# A nanobody against an eL8/eL30/eS12/Gadd45 domain protein

The starting design is a nanobody set against a ribosomal protein eL8/eL30/eS12/Gadd45 domain-containing protein from Amylolactobacillus. All structures and binding outcomes here are computed, not measured.

Target: MIDNKQKVLNLLGLAQKAGKVISGTEMVAHAIQGKTVNLVLLASDSSENTIKEFAFLSDKFQIQLVSTFSSQEISDALGKKRKVVAVQDRGFSRAMLDKLNKECD

Starting design: QVQLVESGGGLVQAGGSLRLSCAASGFISNALIMAWYRQAPGKEREWVAAIFVSDDTAKYADSVKGRFTISRDNAKNTVYLQMNSLKPEDTAVYYCYVNSNRRYWGQGTQVTVSA

Folding the sequences together gives this model.
Amino acid sequence: MIDNKQKVLNLLGLAQKAGKVISGTEMVAHAIQGKTVNLVLLASDSSENTIKEFAFLSDKFQIQLVSTFSSQEISDALGKKRKVVAVQDRGFSRAMLDKLNKECD
Amino acid sequence: QVQLVESGGGLVQAGGSLRLSCAASGFISNALIMAWYRQAPGKEREWVAAIFVSDDTAKYADSVKGRFTISRDNAKNTVYLQMNSLKPEDTAVYYCYVNSNRRYWGQGTQVTVSA
């Protein structure tokens, strides 16, 4: 039986196949500032400075941020080495957050 | 249950100063960011200033840079906003904000700057 964390990673992979995922520190930071993404996944093993930057940006622009997955878990789901990714789709983002029981702030 | 309580708001003439305080009434562990936001009548809430708990690094919105200073008192678990050279445009309800394992908001304190 697939647990909810794995279901989220599977949804991330599907979102990427649908063309709804952007990745990379600069690309995601820019997209947060433009409010063109619905959900950011930040690797739990990111550097302190990266965590601070994305926490600040997500707070300022009111974008949901999840940091429960390691860079290995995110990379495995996408088939590429990634530490910071974002989902540009309300449906995928809602489904992922529901699996995590995430509250909107 | 955690409550953030702002104080220090009020009426002040342009060019004047106010100091806002925000204290947590409960247990907040692992705070990452403490911040101030504001909302003027008819406008969206906007970020004003933030301070990182780990190293006290501060960031400011362009509209307040050089006039406002965010700081914190580690011993009192309190965050402050020193507002100098106030302008009528700074009139708003000011909200305290803490990001930790959750996002916490205060109830707000009114700041009114008269011409």

Numbering is sequential along each chain and follows no antibody scheme. The binder lies across a target helix, with I33, W47, A50, F52 and K59 gathered around the target's F56. Binder D55 forms a salt bridge with target K52, while binder Y37, Y97, N99 and R103 make polar contacts with target D59. Each variant is compared with its parent, the best design so far.

## The edges of the site

What is the effect of N101L on binding?

Prediction: Negative. This CDR3 asparagine has no steady contact, and leucine only grazes target A55 and S67. In this pose, the hydrophobic side chain may find too little to bury itself against.

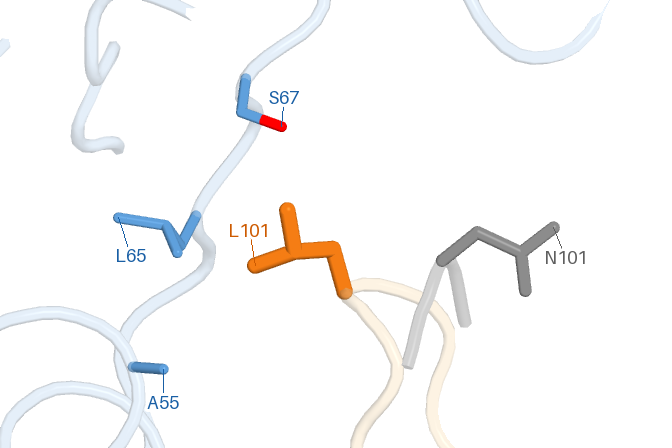
N101L near target A55, L65 and S67, with the old binder laid onto the new pose; old side chains are gray, new ones orange and target residues blue. In every panel, a dashed line is a polar contact in that particular model; only those that persist from model to model count as bonds in the text.

Following S54K, how does the binder compare with its parent?

Prediction: It binds better. In CDR2, serine brushes target E48 and K52, and lysine only E48. The pose shifts: binder L32 settles against target I51 and A55, and I33 against D59. Binder W47 loses its packing with target F56 and K60, and Y97 its hydrogen bond to D59. Lysine forms no salt bridge, so the gain may come from the new seating. This variant becomes the parent.

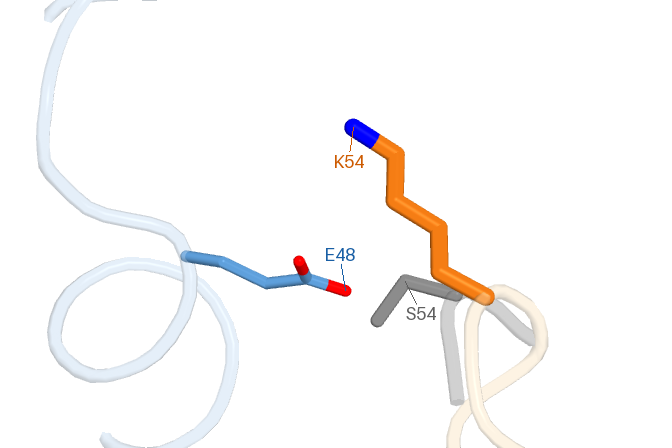
S54K beside target E48, with the old binder laid onto the new pose.

## The target helix and the loop beyond it

Does I33V/F52L/Y97W/N101S affect how the binder binds?

Prediction: It seems to: binding weakens sharply, and no reliable pose emerges. In the parent, I33 and F52 cover the target helix, Y97 rests against target D59 and Q62, and the backbone of binder N101 hydrogen-bonds to target Q64. Shrinking two helix contacts could be costly, but no substitution is isolated here.

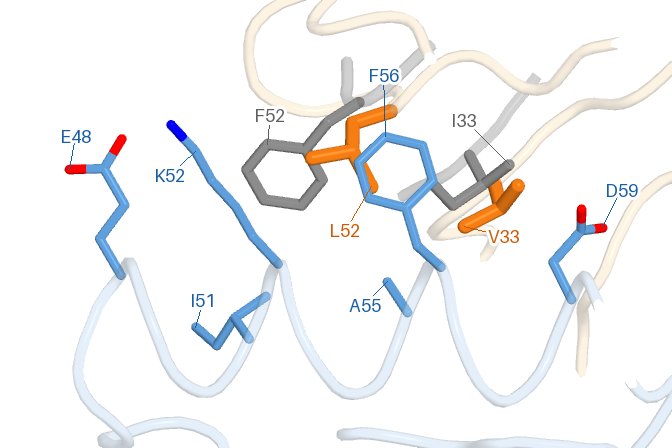
F52L and I33V with target E48, I51, K52, A55, F56 and D59.

Does D55R favour binding or disfavour it?

Prediction: Disfavours it. The CDR2 aspartate pairs with target K52 but lies near the like-charged E48. Arginine pairs with E48 instead, while binder L32 loses target I51 and A55, and F52 loses E48. The original salt bridge and its surrounding packing seem worth more than relief from the repulsion.

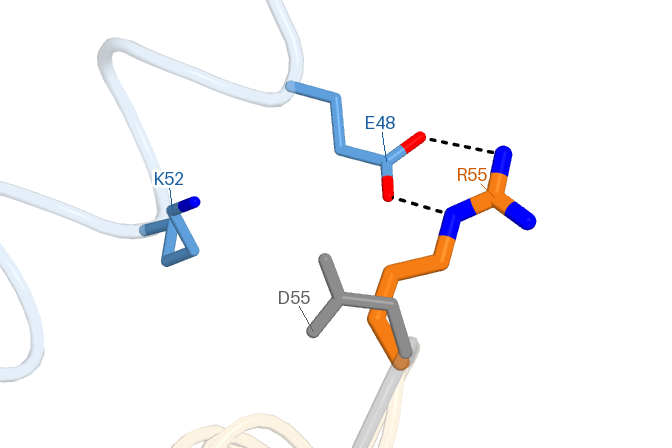
D55R with target E48 and K52.

I51L/T57N/N101R/R103G: keep or toss, binding-wise?

Prediction: Toss; binding is far worse, with no dependable pose. In the parent, I51 skims target F56, while T57 lies against it and hydrogen-bonds to K52. Binder N101 and R103 bond to target Q64 and the Q62 backbone. Disturbing polar contacts in both CDR2 and CDR3 may be too much at once.

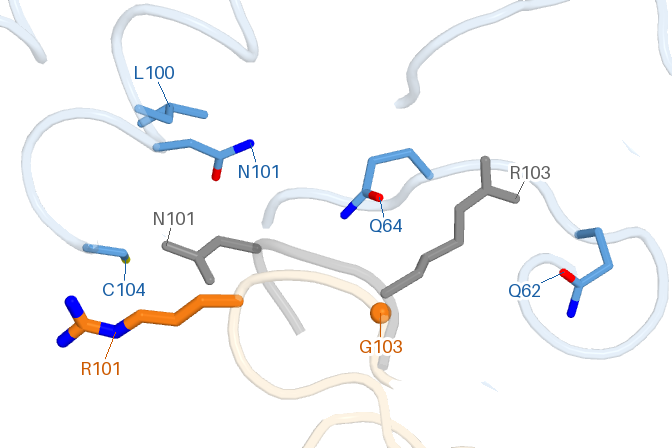
N101R and R103G, laid onto the parent's pose, with target Q62, Q64, L100, N101 and C104.

What happens to binding with N30G/F52I/K59N/R102G?

Prediction: It gets much weaker, and the binder cannot be placed with confidence. The parent's N30 barely reaches target T68, but F52 and K59 both flank target F56, and R102 forms a salt bridge with target D105. Lost packing or lost charge pairing could be responsible.

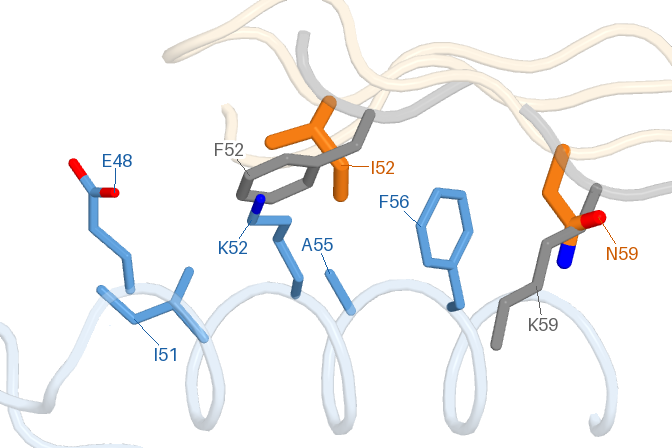
F52I and K59N with target E48, I51, K52, A55 and F56.

What is the effect of A50W/F52H/S100Q/R102Y on binding?

Prediction: Strongly negative, leaving the pose unresolved. Two neighbours of target F56 change: small A50 becomes bulky and F52 more polar. CDR3 also changes at S100, whose backbone bonds to target Q64, and loses the charge that pairs with target D105. Crowding at F56 is one plausible cause.

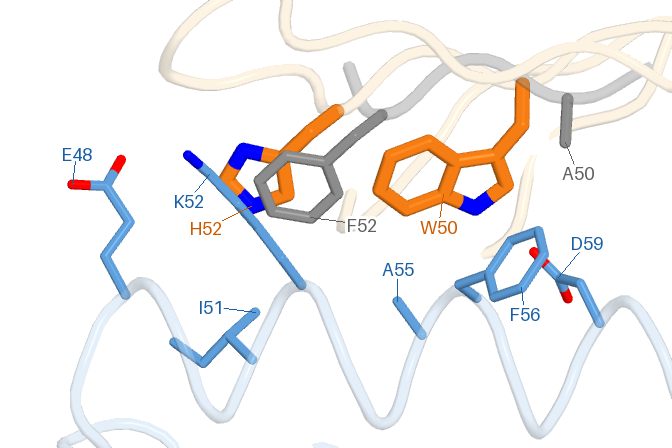
F52H and A50W with target E48, I51, K52, A55, F56 and D59.

Following F52L alone, how does the binder compare with its parent?

Prediction: It binds far worse, with no trustworthy pose. The CDR2 phenylalanine spans target E48, I51, K52, A55 and F56. Leucine is also hydrophobic, but probably cannot replace that broad, flat ring. This substitution could by itself account for the outcome of I33V/F52L/Y97W/N101S.

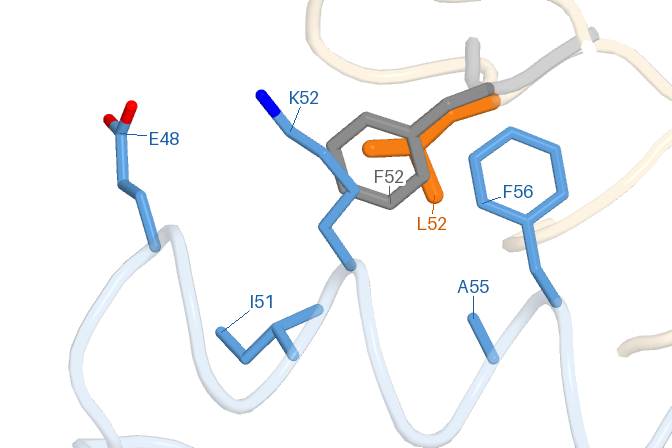
F52L with target E48, I51, K52, A55 and F56.

Does A35H/A50I/T57Q/N101L affect how the binder binds?

Prediction: It seems to: binding drops steeply, and no pose is convincing. Larger side chains replace A35, at the fringe of target D59, and A50 and T57, both against target F56. Binder N101, bonded through its backbone to target Q64, also changes. The added bulk may keep the binder off the helix.

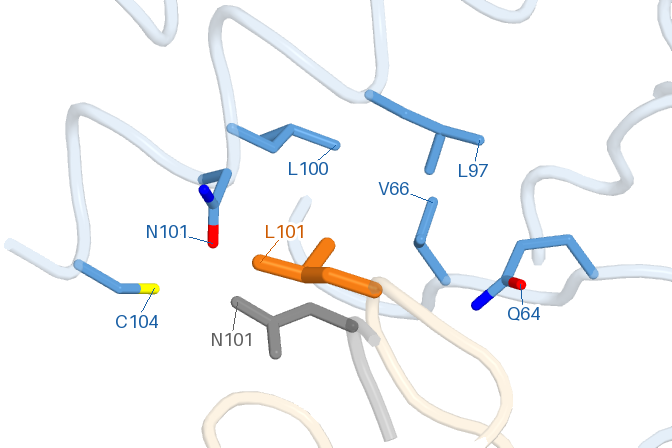
N101L with target Q64, V66, L97, L100, N101 and C104.

Does N30T/T57G/N101S/R102T favour binding or disfavour it?

Prediction: Disfavours it. Glycine gives up the hydrogen bond to target K52, and the other three new residues make no steady contact, so the links from binder N101 to target Q64 and R102 to D105 disappear. Binder Y97 and N99 gain hydrogen bonds to target D59 as W47 loses one, and L32 and I33 lose some packing. The gains apparently fall short of the losses.

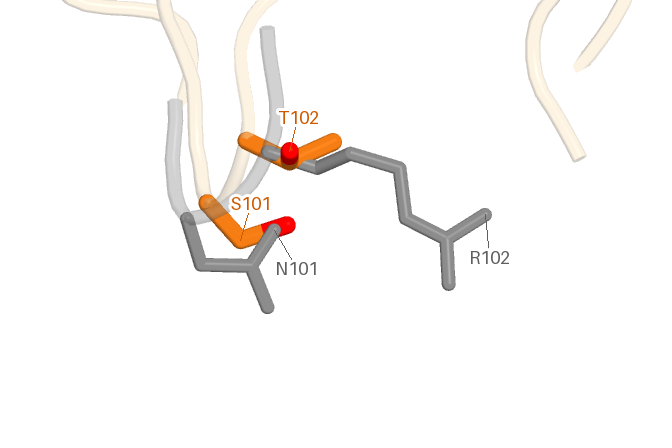
N101S and R102T, with the old binder laid onto the new pose and no target residue near enough to draw.

## The surroundings of target F56 and D59

K59F: keep or toss, binding-wise?

Prediction: Toss; binding worsens greatly, and no credible pose remains. The CDR2 lysine lies against target F56, so a second ring might seem a natural partner. Perhaps only a slender, flexible chain fits there, though the contacts do not settle the matter.

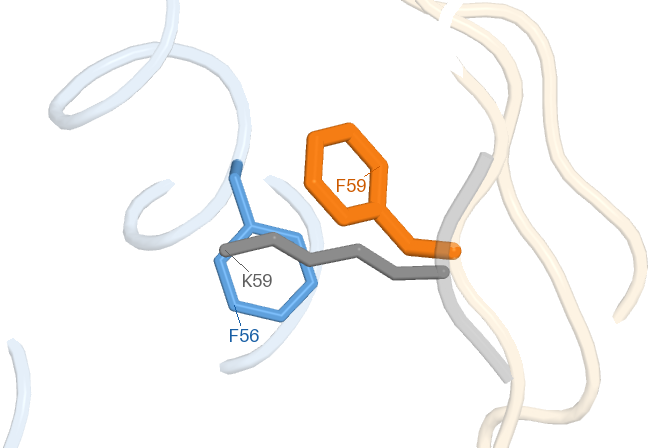
K59F beside target F56.

What happens to binding with A50V?

Prediction: It gets much weaker. Valine touches target F56 just as alanine does, but framework Y37 and W47 lose hydrogen bonds to target D59, and binder L32 trades target I51 for L65. Even two extra methyl groups seem to unseat the binder, which fits the outcomes of the variants carrying tryptophan or isoleucine here.

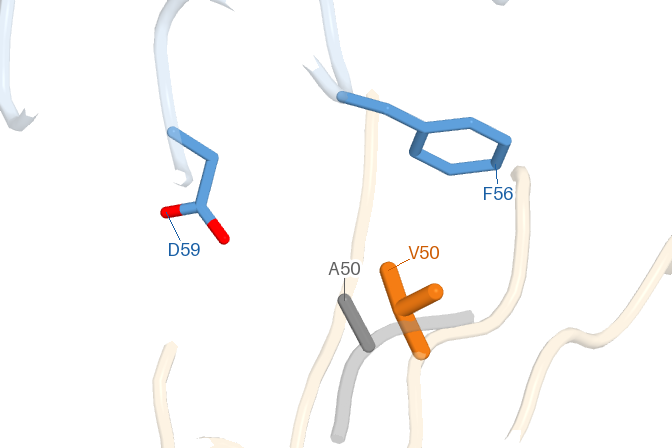
A50V with target F56 and D59.

What is the effect of N99Q on binding?

Prediction: Positive. This CDR3 asparagine only brushes target D59, I63, Q64 and L65, whereas glutamine hydrogen-bonds to the I63 backbone. The extra methylene probably brings the amide within reach. Binder K59 also gains a salt bridge with target E53, though F52 loses contact with E48. This variant becomes the parent.

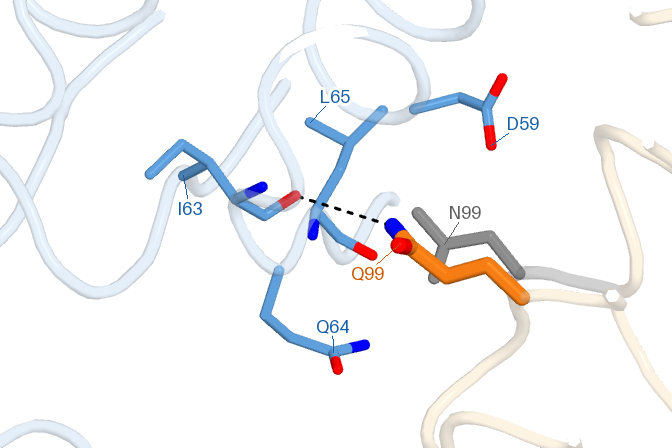
N99Q with target D59, I63, Q64 and L65.

## The CDR loops across the site

Following F52M, how does the binder compare with its parent?

Prediction: It binds worse. Methionine keeps target K52, A55 and F56 but misses I51, and the salt bridge from binder K59 to target E53 disappears. A flexible chain seems only a partial stand-in for the ring.

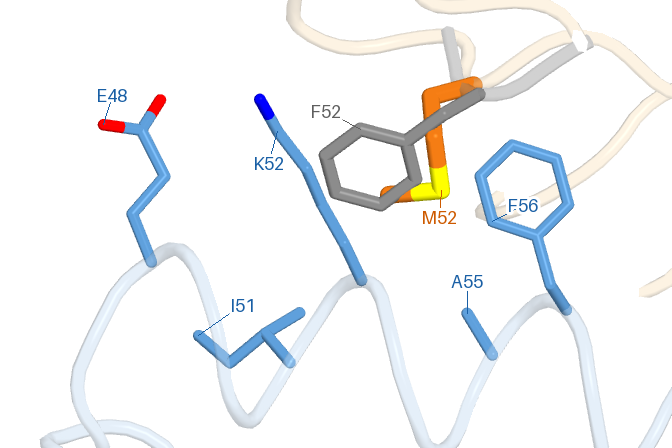
F52M with target E48, I51, K52, A55 and F56.

Does I51L/F52M/D55Y/R102S affect how the binder binds?

Prediction: It seems to: binding weakens greatly. Binder L51 still skims target F56, and M52 retains the parent's contacts. Y55 lies against target E48, I51 and K52, S102 swaps packing for a hydrogen bond to target N101, and Q99 gains one to the L65 backbone. However, the salt bridges to target K52 and E53 are both gone, which, along with the missing ring, may outweigh the additions.

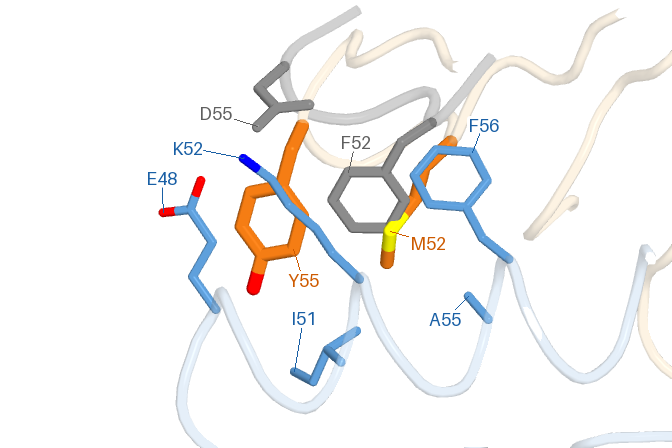
F52M and D55Y with target E48, I51, K52, A55 and F56.

Does N30G/T57S/S100H/N101L favour binding or disfavour it?

Prediction: Favours it. Binder L101 nestles against target L100, N101 and C104 and bonds through its backbone to Q64, where asparagine made only glancing contacts. H100 loses serine's backbone bond to Q64, S57 keeps the hydrogen bond to target K52, and G30 makes no steady contact. Binder Q99 gains packing with target Q62, while Y37 loses hydrogen bonds to D59 and Q62, and R102 leaves target N101.

Leucine has a hydrophobic patch here that it lacked in the starting pose, which may explain the contrast with N101L alone. Still, the credit belongs to the four substitutions together, and all are carried forward.

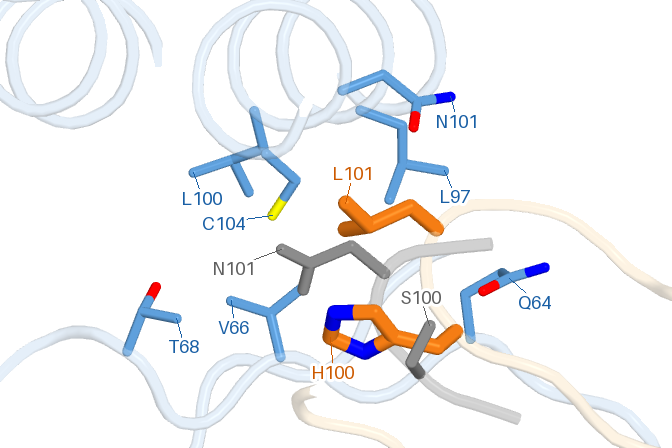
N101L and S100H with target Q64, V66, T68, L97, L100, N101 and C104.

## The final design

The best design overall carries N30G/S54K/T57S/N99Q/S100H/N101L. It is predicted to bind far better than the start, with a confidently modelled interface.

Final design: QVQLVESGGGLVQAGGSLRLSCAASGFISGALIMAWYRQAPGKEREWVAAIFVKDDSAKYADSVKGRFTISRDNAKNTVYLQMNSLKPEDTAVYYCYVQHLRRYWGQGTQVTVSA

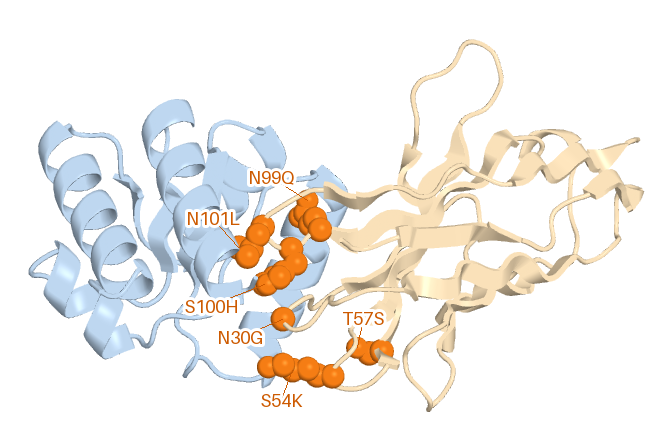
The final complex, target pale blue and binder pale orange, with side chains that differ from the start as orange spheres.

## What this target wants

The predictions favour a close fit around target F56: phenylalanine at binder position 52, tiny alanine at 50 and lysine at 59, with L32 and I33 alongside on the helix. Target K52 is well served by aspartate at 55 and a small hydroxyl side chain at 57, while framework Y37 and W47 hold target D59.

In CDR3, the predictions favour glutamine at 99 to reach the target's backbone. They also support lysine at 54 in CDR2 and, in the final pose and combination, leucine at 101 against the helix bearing target L100 and C104. They argue against bulk at 50, replacing the ring at 52, phenylalanine at 59 and reversing the charge at 55.